# Substitutions in an antibody Fv modelled against a bacterial acyl-CoA thioesterase

Target, a bacterial acyl-CoA thioesterase: MNSTEVGRRFETTMVVKVATYDIDYANHVSNIVYFRWLEDLRLQLLEENFPLADLMAEGYMPILASSSIEYKRAIKLFDKPIGHMWIEKLGAATMQFRGEFRVDGVLTTKASHVGLFVDAVRQKPVKLPKQIVSRFENYNK

Starting Fv, VH and VL: VH: QVQLQQSGPELVKPGVSVKISCKASGYTFTSYLIYWVKQRPGQGLEWIGWILPRRGLTKYNEKFKGKATLTADTSSSTASMQLSSLTSEDSAVYFCARTKFLGLAYWGQGTSVTVSS VL: DIVLTQSPASLAVSLGQRATISCRASESLDLFGFTFMNWYQQKPGQPPKLLIYRGSKLESGIPARFSGSGSRTDFTLTINPVEADDVATYYCQQNKNFRVTFGSGTKLEIK

A model of the two together, with the target as the first chain:
């Protein structure tokens, strides 16, 4: 298996449902819907690995610093897309997320997000919490 | 499929305690907060507290400190709430609920507690 | 605690018309790019049902005639058009800093 699993840390997956109200006049999923799905994936990843309640109790709040999406193939009403998101790499204060949507195994969408943490009191970016760095660096396959 | 199954109705006398259970299935129990909500007959919704099963971390509405105690048993995927020193004011339906994307998307069916005078 | 002032307490709307329910918070519900406001529908004998999360996001399986709008302290749930199945009580709810309060509820009836 030339798996996308190699090097993917903290990967989460989500089956997304395409609703009739997600479809624009061109019979494609509108761009805003992709951002909504990616936000849900990011929140799910955090809940599974770094629960927001724990982070906020320690004075940290994650925010999205930048986002990009590459639309390779349109997603349509009767598709059953599967979303994937994982943490690709860490900087001193940043987390780089990668996202994908696939329909029947075929890549339709690629995404990249840069997240960071702010100190909830000072509202300023901080170094990544040590627990995140440690778990990322020690993530055992 | 996420499900929260609560224990059955309770009819109790004043002054005793009752324990309501909420058995979770269809997801990783330890990773999500379980919220508890009270609703008296014909009235609105009132938050009691929540528990994060992974760590047993809790947060309570100040009104319910000393009244409610939240626990979680990760081996059985069951969250529980004990209500102590029951009075007629505690007669209500009690719900457990779990978040999805910060909204309470999954609710138990509710447990009716009736405190007879 | 953050107080939610929900209005009106009851509302009678003709089928096919627009219903608008207001919820005002005693402080901003925006924190770090998240809006900590949710809306629920509750019918007698049933648990609450999530309609809208994070201020404006429509929950899976909820009809598009429900929408949420607003920011900071002022929020609105809109039902357009109102259908017979919408007879219920509606609640706003905030969970900023993972502390929760609910609005007092709005009972929607068909006139």
């Amino acid at each position: 298996m030339n798996s996308t699993e190699v090097g993917r840390r903290f990967e989460t997956t989500m089956v997304v449902k395409v609703a009739t109200y997600d479809i624009d006049y061109a019979n494609h999923v509108s761009n805003i819907v992709y951002f909504r799905w990616l936000e849900d994936l990011r929140l799910q990843l955090l809940e599974e690995n770094f629960p927001l309640a724990d982070l906020m109790a320690e004075g940290y709040m994650p925010i999205l610093a930048s986002s990009s999406i590459e639309y390779k193939r349109a997603i349509k009403l009767f598709d059953k897309p599967i979303g994937h998101m994982w943490i690709e790499k860490l900087g001193a204060a940043t987390m780089q997320f990668r996202g994908e949507f696939r329909v029947d195994g075929v890549l339709t969408t690629k995404a990249s997000h840069v997240g960071l943490f702010v100190d909830a009191v000072r509202q300023k970016p901080v170094k990544l919490p040590k627990q995140i760095v440690s778990r990322f660096e020690n993530y055992n396959k | 499929q996420v499900q929260l199954q609560q224990s059955g109705p309770e009819l109790v006398k004043p002054g005793v305690s009752v324990k309501i259970s909420c058995k979770a299935s269809g997801y990783t129990f330890t990773s999500y907060l379980i919220y508890w909500v009270k609703q008296r007959p014909g009235q609105g919704l009132e938050w009691i507290g929540w528990i994060l099963p992974r760590r047993g971390l809790t947060k309570y509405n100040e009104k319910f400190k000393g009244k409610a105690t939240l626990t979680a048993d990760t081996s059985s995927s069951t969250a529980s709430m004990q209500l102590s020193s029951l009075t007629s004011e505690d007669s209500a339906v009690y719900f457990c609920a779990r978040t999805k994307f910060l909204g309470l998307a999954y609710w138990g069916q509710g447990t009716s507690v009736t405190v007879s005078s | 605690d953050i107080v939610l002032t929900q209005s009106p307490a009851s509302l009678a709307v003709s089928l096919g018309q627009r219903a608008t329910i207001s919820c005002r918070a005693s402080e901003s519900l925006d924190l770090f790019g998240f809006t900590f406001m949710n809306w629920y529908q509750q019918k007698p004998g049933q648990p609450p049902k999530l309609l809208i999360y994070r201020g404006s996001k429509l929950e899976s399986g909820i009809p598009a005639r429900f929408s949420g709008s607003g920011s900071r302290t002022d929020f609105t749930l809109t039902i357009n058009p109102v259908e017979a199945d919408d007879v219920a009580t509606y609640y706003c709810q905030q969970n900023k800093n993972f502390r929760v309060t609910f609005g007092s509820g709005t009972k929607l009836e068909i006139k």

The site combines nonpolar target residues in helices (L43, L52, A53, M56) and strands (M61, I63, V118) with acidic ones (E39, D40, E47, D54). In the starting design, VL F32, F34 and F98 cover much of the nonpolar surface, while VL R54 forms salt bridges with target E39 and D40, and VH R55 with target D54.

All structures and binding outcomes here come from computation, not measurement. Numbering is sequential along each chain, and binder residues are marked VH or VL. Each mutant is built from, and compared with, the best design so far, called the incumbent.

## 1. VH L52->I

VH L52, in CDR-H2, rests against target D54. The modelled interface after its change to isoleucine is plausibly less stable, and the starting design remains the incumbent. The mutant has no reliable pose, so contacts cannot explain the result.

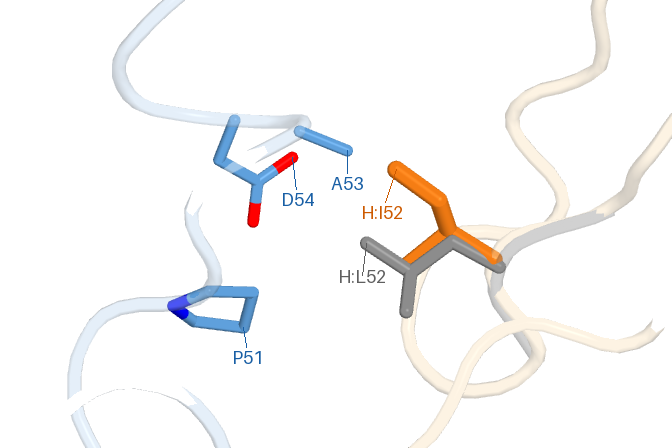
VH L52->I, overlaid on the earlier pose near target P51, A53 and D54, with the old side chain gray, the new one orange and target residues blue. Throughout, dashed lines are the polar contacts of just the one model drawn; only those that persist from model to model count as bonds in the text.

## 2. VL F98->L

VL F98, in CDR-L3, contacts target L52, A53 and M56. With leucine in its place, predicted binding is greatly enhanced, and this mutant becomes the incumbent.

VL L98 lies against target M56 and A57, and the Fv shifts. VH W50 reaches target A57, while VH Y32 trades packing against target E47 for a hydrogen bond to its backbone and contact with target P51. VH R55 loses its salt bridge to target D54, and VH F101 leaves target M14. The smaller side chain probably lets the Fv settle more favorably against the helix.

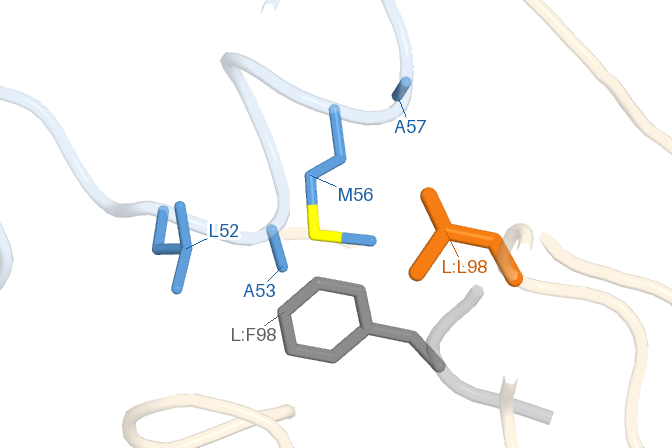
VL F98->L beside target L52, A53, M56 and A57.

## 3. VL F34->L and VL L98->F

VL F34, in CDR-L1, touches target L43, L52 and M61, and VL L98 touches target M56 and A57. Computed binding with this pair worsens sharply, and the incumbent stays.

No dependable pose emerges. Restoring VL F98 undoes the previous favorable substitution and may suffice to explain the loss, so the effect of shrinking VL F34 is unresolved.

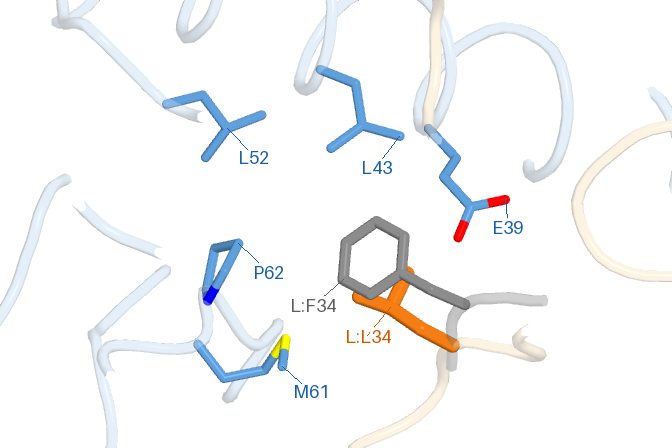
VL F34->L with target E39, L43, L52, M61 and P62.

## 4. VH S31->Y and VH W50->I

VH S31, in CDR-H1, only grazes target P51 and D54, whereas VH W50, in CDR-H2, lies against target A57. The model suggests that these substitutions leave affinity far lower than before, and neither is kept.

VH Y31 reaches target P51 and R135, but VH I50 has no persistent contact, and VL R54 loses its salt bridge to target E39. Removing the broad indole ring may cost more than the tyrosine adds, though the two effects are not separated.

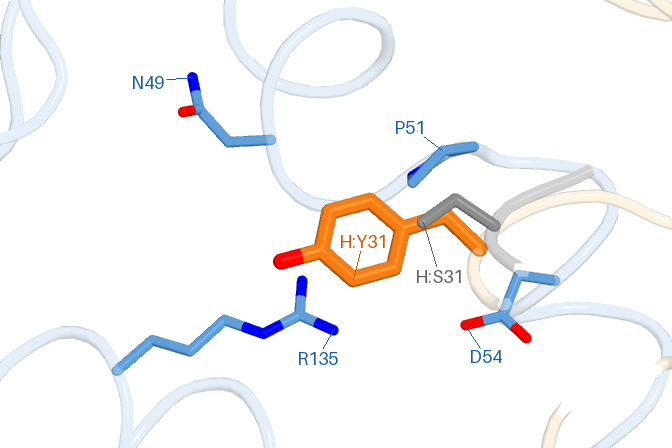
VH S31->Y near target N49, P51, D54 and R135.

## 5. VH R98->S and VH L102->R

Both positions lie in CDR-H3. VH R98 has no lasting target contact, while VH L102 covers target L52, A53 and M56. Compared with the incumbent, the pair is predicted to reduce affinity greatly and is discarded.

The mutant cannot be placed with confidence. Arginine is probably ill suited to this nonpolar patch, where burial would strip water from its charge. Losing VH R98 might also disturb the loop.

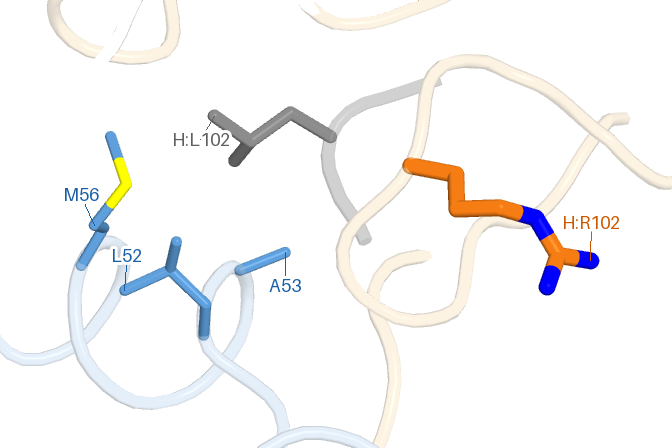
VH L102->R, overlaid on the earlier pose, with target L52, A53 and M56.

## 6. VH S31->H and VL L98->Y

VH S31 brushes target P51 and D54, and VL L98 sits against target M56 and A57. Relative to the incumbent, this mutant shows a large loss of predicted affinity and is not retained.

VH H31 makes only glancing contacts, and VL Y98 keeps target M56 but not A57. Several starting contacts return, including VH Y32 packing against target E47 and VH F101 against target M14, while VH R54 loses its salt bridge to target E58. This suggests that an aromatic ring at VL 98 favors the original arrangement, although the histidine may contribute.

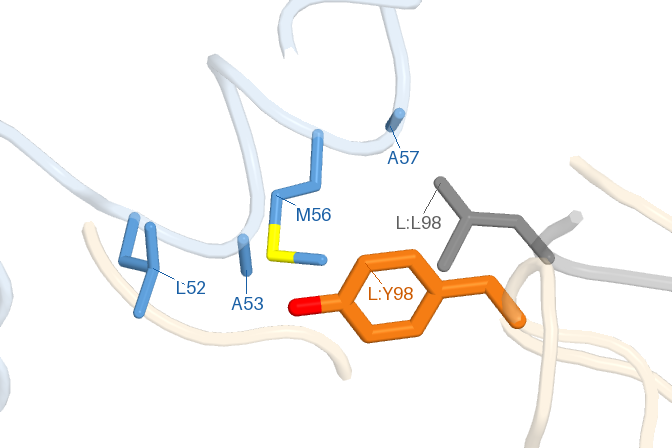
VL L98->Y beside target L52, A53, M56 and A57.

## 7. VH L52->S and VH L57->K

In CDR-H2, VH L52 now contacts target D54 and E58, and VH L57 contacts target A57. The modelled interface after both substitutions is plausibly more stable, and both enter the incumbent.

VH S52 scarcely reaches target D54, and VH K57 hydrogen bonds to the backbone of target A57. The salt bridge from VH R54 to target E58 is lost. Polar side chains may suit this acidic edge better than two leucines, but neither substitution can be credited alone.

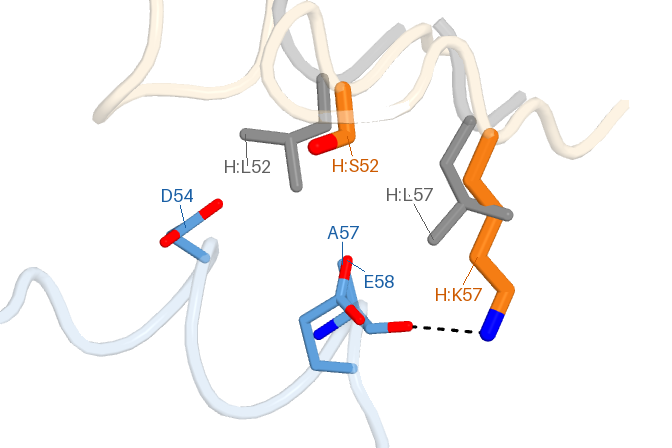
VH L52->S and VH L57->K with target D54, A57 and E58.

## 8. VH R54->S and VL F36->L

VH R54, in CDR-H2, forms a salt bridge with target D54, and VL F36, in CDR-L1, touches target M56. With both replaced, binding is expected to be reduced, so the incumbent stands.

Neither new side chain holds a target contact. VL L31 gains contact with target M61 and VL R54 pairs with target D40, but these apparently fail to offset the lost charge pair and aromatic packing.

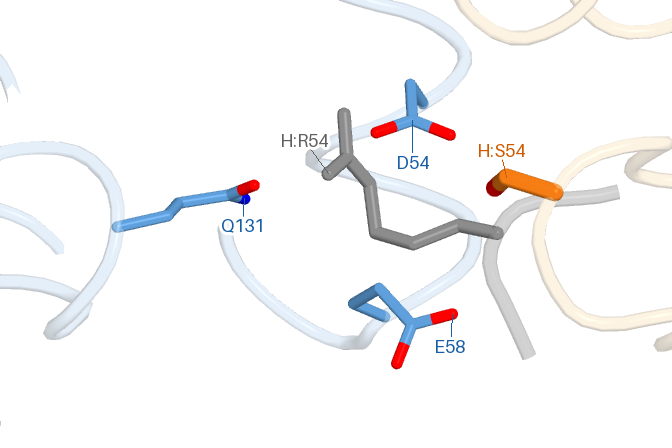
VH R54->S near target D54, E58 and Q131.

## 9. VL G33->D and VL N97->L

Neither VL G33, in CDR-L1, nor VL N97, in CDR-L3, consistently touches the target. Predicted binding with these substitutions improves, and both are carried forward.

VL L97 meets A120 in a target loop, and VL L31 gains contact with target M61. VL D33 lies near target E39, where like charges should repel. The added nonpolar packing plausibly outweighs that cost, although the pair does not isolate either effect.

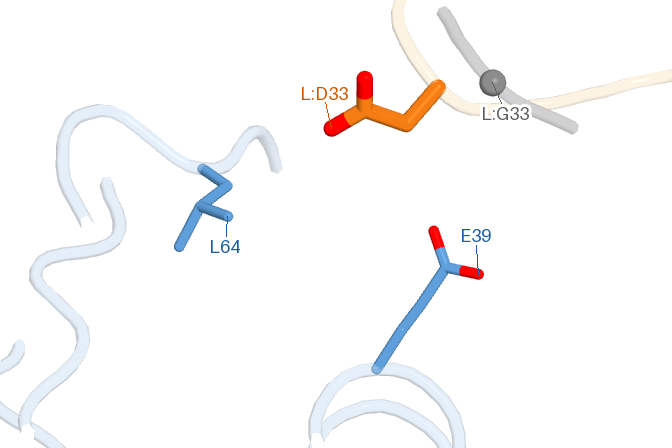
VL G33->D with target E39 and L64.

## 10. VH L102->P and VL F34->M

VH L102 contacts target L52, A53 and M56, and VL F34 now spans target L43, M56, M61 and P62. The model suggests that the pair leaves affinity much lower than before, and the incumbent is unchanged.

VH P102 has no stable contact, and VL M34 retains only target L43. The Fv shifts, VH T99 leaves target A53, and VH F101 moves from target L43 and Q44 to target L52 and M56. Thinner coverage of the nonpolar center is the likely cause, perhaps compounded by proline constraining CDR-H3.

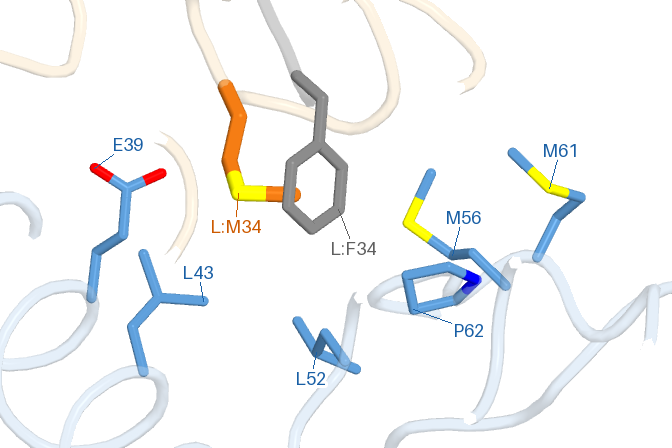
VL F34->M among target L43, L52, M56, M61 and P62.

## 11. VL L97->Y

VL L97 rests on target A120. Tyrosine here, compared with the incumbent, is predicted to reduce affinity, so leucine stays.

VL Y97 finds no steady partner, and VL F34 loses target M56. This single substitution shows that the position matters in the model, probably because leucine fits against the small alanine where a long, polar-tipped ring does not.

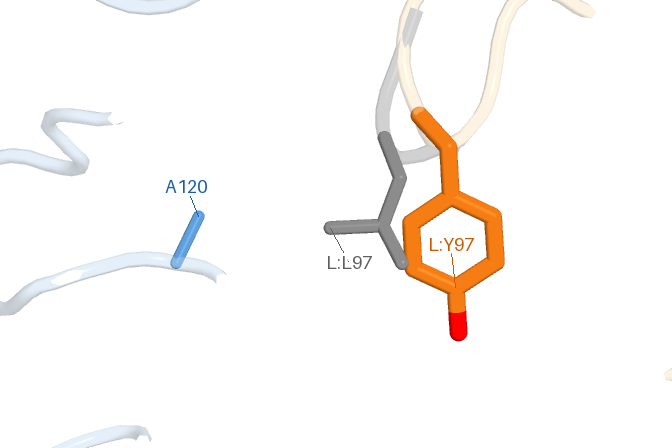
VL L97->Y beside target A120.

## 12. VH Y32->R and VL D33->K

VH Y32, in CDR-H1, lies against target P51, and VL D33 is near target E39. Relative to the incumbent, this mutant shows a loss of computed affinity and is set aside.

VH R32 keeps target P51 and engages target E47 through a salt bridge and a hydrogen bond to its backbone. VL K33 removes the like-charge pairing but gains no lasting contact. Meanwhile VL L31, F34 and L97 lose target M61, M56 and A120, respectively. That packing may be worth more than the improved charge complementarity.

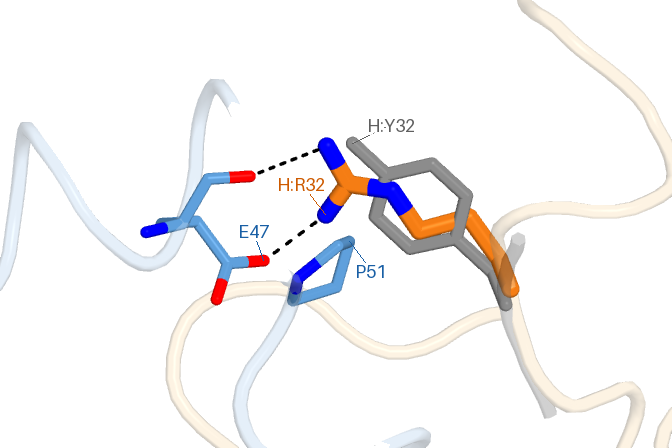
VH Y32->R with target E47 and P51.

## 13. VH S52->N and VL K57->R

VH S52 lightly touches target D54, and VL K57, in CDR-L2, forms a salt bridge with target D40. The modelled interface after these substitutions is plausibly less stable, and neither is adopted.

VH N52 hydrogen bonds to target D54, and VL R57 pairs with both target E39 and D40. These contacts look favorable and do not explain the decline.

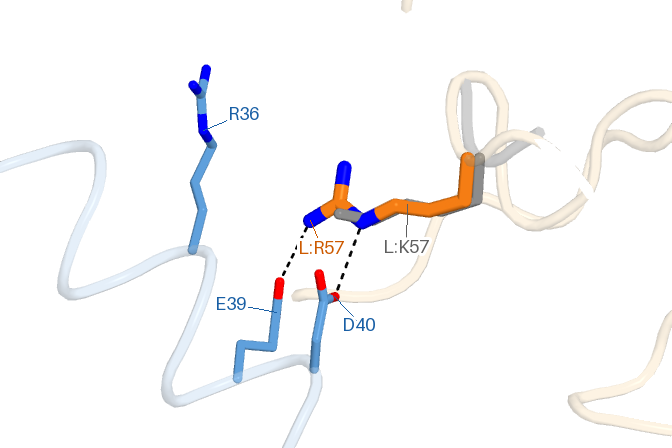
VL K57->R near target R36, E39 and D40.

## 14. VL F36->L and VL L97->D

VL F36 now contacts target M56 and M61, and VL L97 contacts target A120. With both substitutions applied, predicted binding is greatly reduced, and the incumbent is retained.

Neither replacement keeps a contact. The pose shifts, VL F34 loses target M56 and P62, and VH F101 loses target Q44. Leucine may be too short to reach the methionines, consistent with mutant 8, and aspartate is probably a poor partner for alanine.

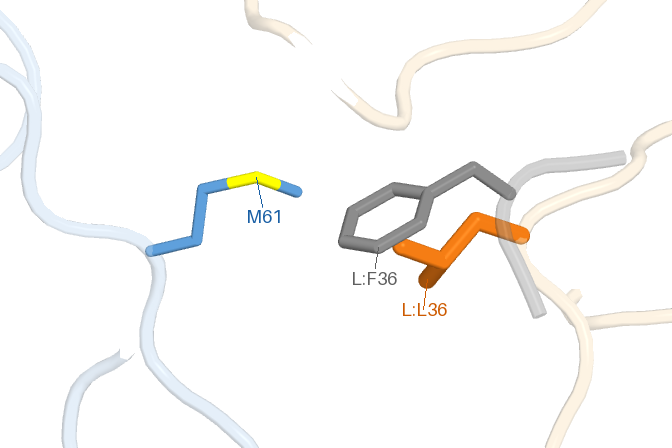
VL F36->L beside target M61, with the earlier binder overlaid on the new pose.

## The final design and what the target favors

The best design overall is mutant 9, which carries VH L52->S, VH L57->K, VL G33->D, VL N97->L and VL F98->L. Its predicted binding is far better than that of the starting Fv, and its interface is modelled with confidence.

Final Fv: VH: QVQLQQSGPELVKPGVSVKISCKASGYTFTSYLIYWVKQRPGQGLEWIGWISPRRGKTKYNEKFKGKATLTADTSSSTASMQLSSLTSEDSAVYFCARTKFLGLAYWGQGTSVTVSS VL: DIVLTQSPASLAVSLGQRATISCRASESLDLFDFTFMNWYQQKPGQPPKLLIYRGSKLESGIPARFSGSGSRTDFTLTINPVEADDVATYYCQQNKLLRVTFGSGTKLEIK

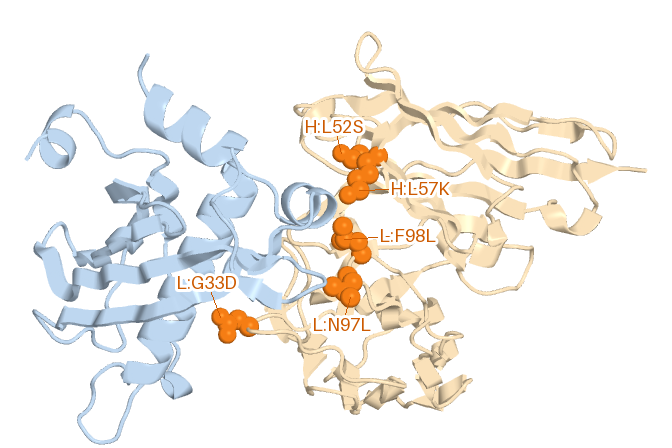
The final complex, with the target pale blue, the binder pale orange and side chains that differ from the start as orange spheres.

The predictions favor close nonpolar coverage around target M56 and M61. Aromatic VL F32, F34 and F36 supply much of it, with VH F101 against target L43, Q44 and E47, and VH W50 against target A57. Leucine suits VH 102, on target L52, A53 and M56, as well as VL 98, on target M56 and A57, and VL 97, on target A120. The last two preferences are the best supported, because single substitutions test them.

At the acidic rim, the favored design has a small serine at VH 52 and a lysine at VH 57 that reaches the target backbone. VH R54 and R55 pair with target D54 and E58, and VL R54 and K57 with target E39 and D40.

The predictions disfavor aromatic rings at VL 97 or 98 and isoleucine at VH 52. Paired substitutions also argue against shrinking the contacting aromatics, placing charge or proline on the nonpolar patch, and adding salt bridges at the expense of packing.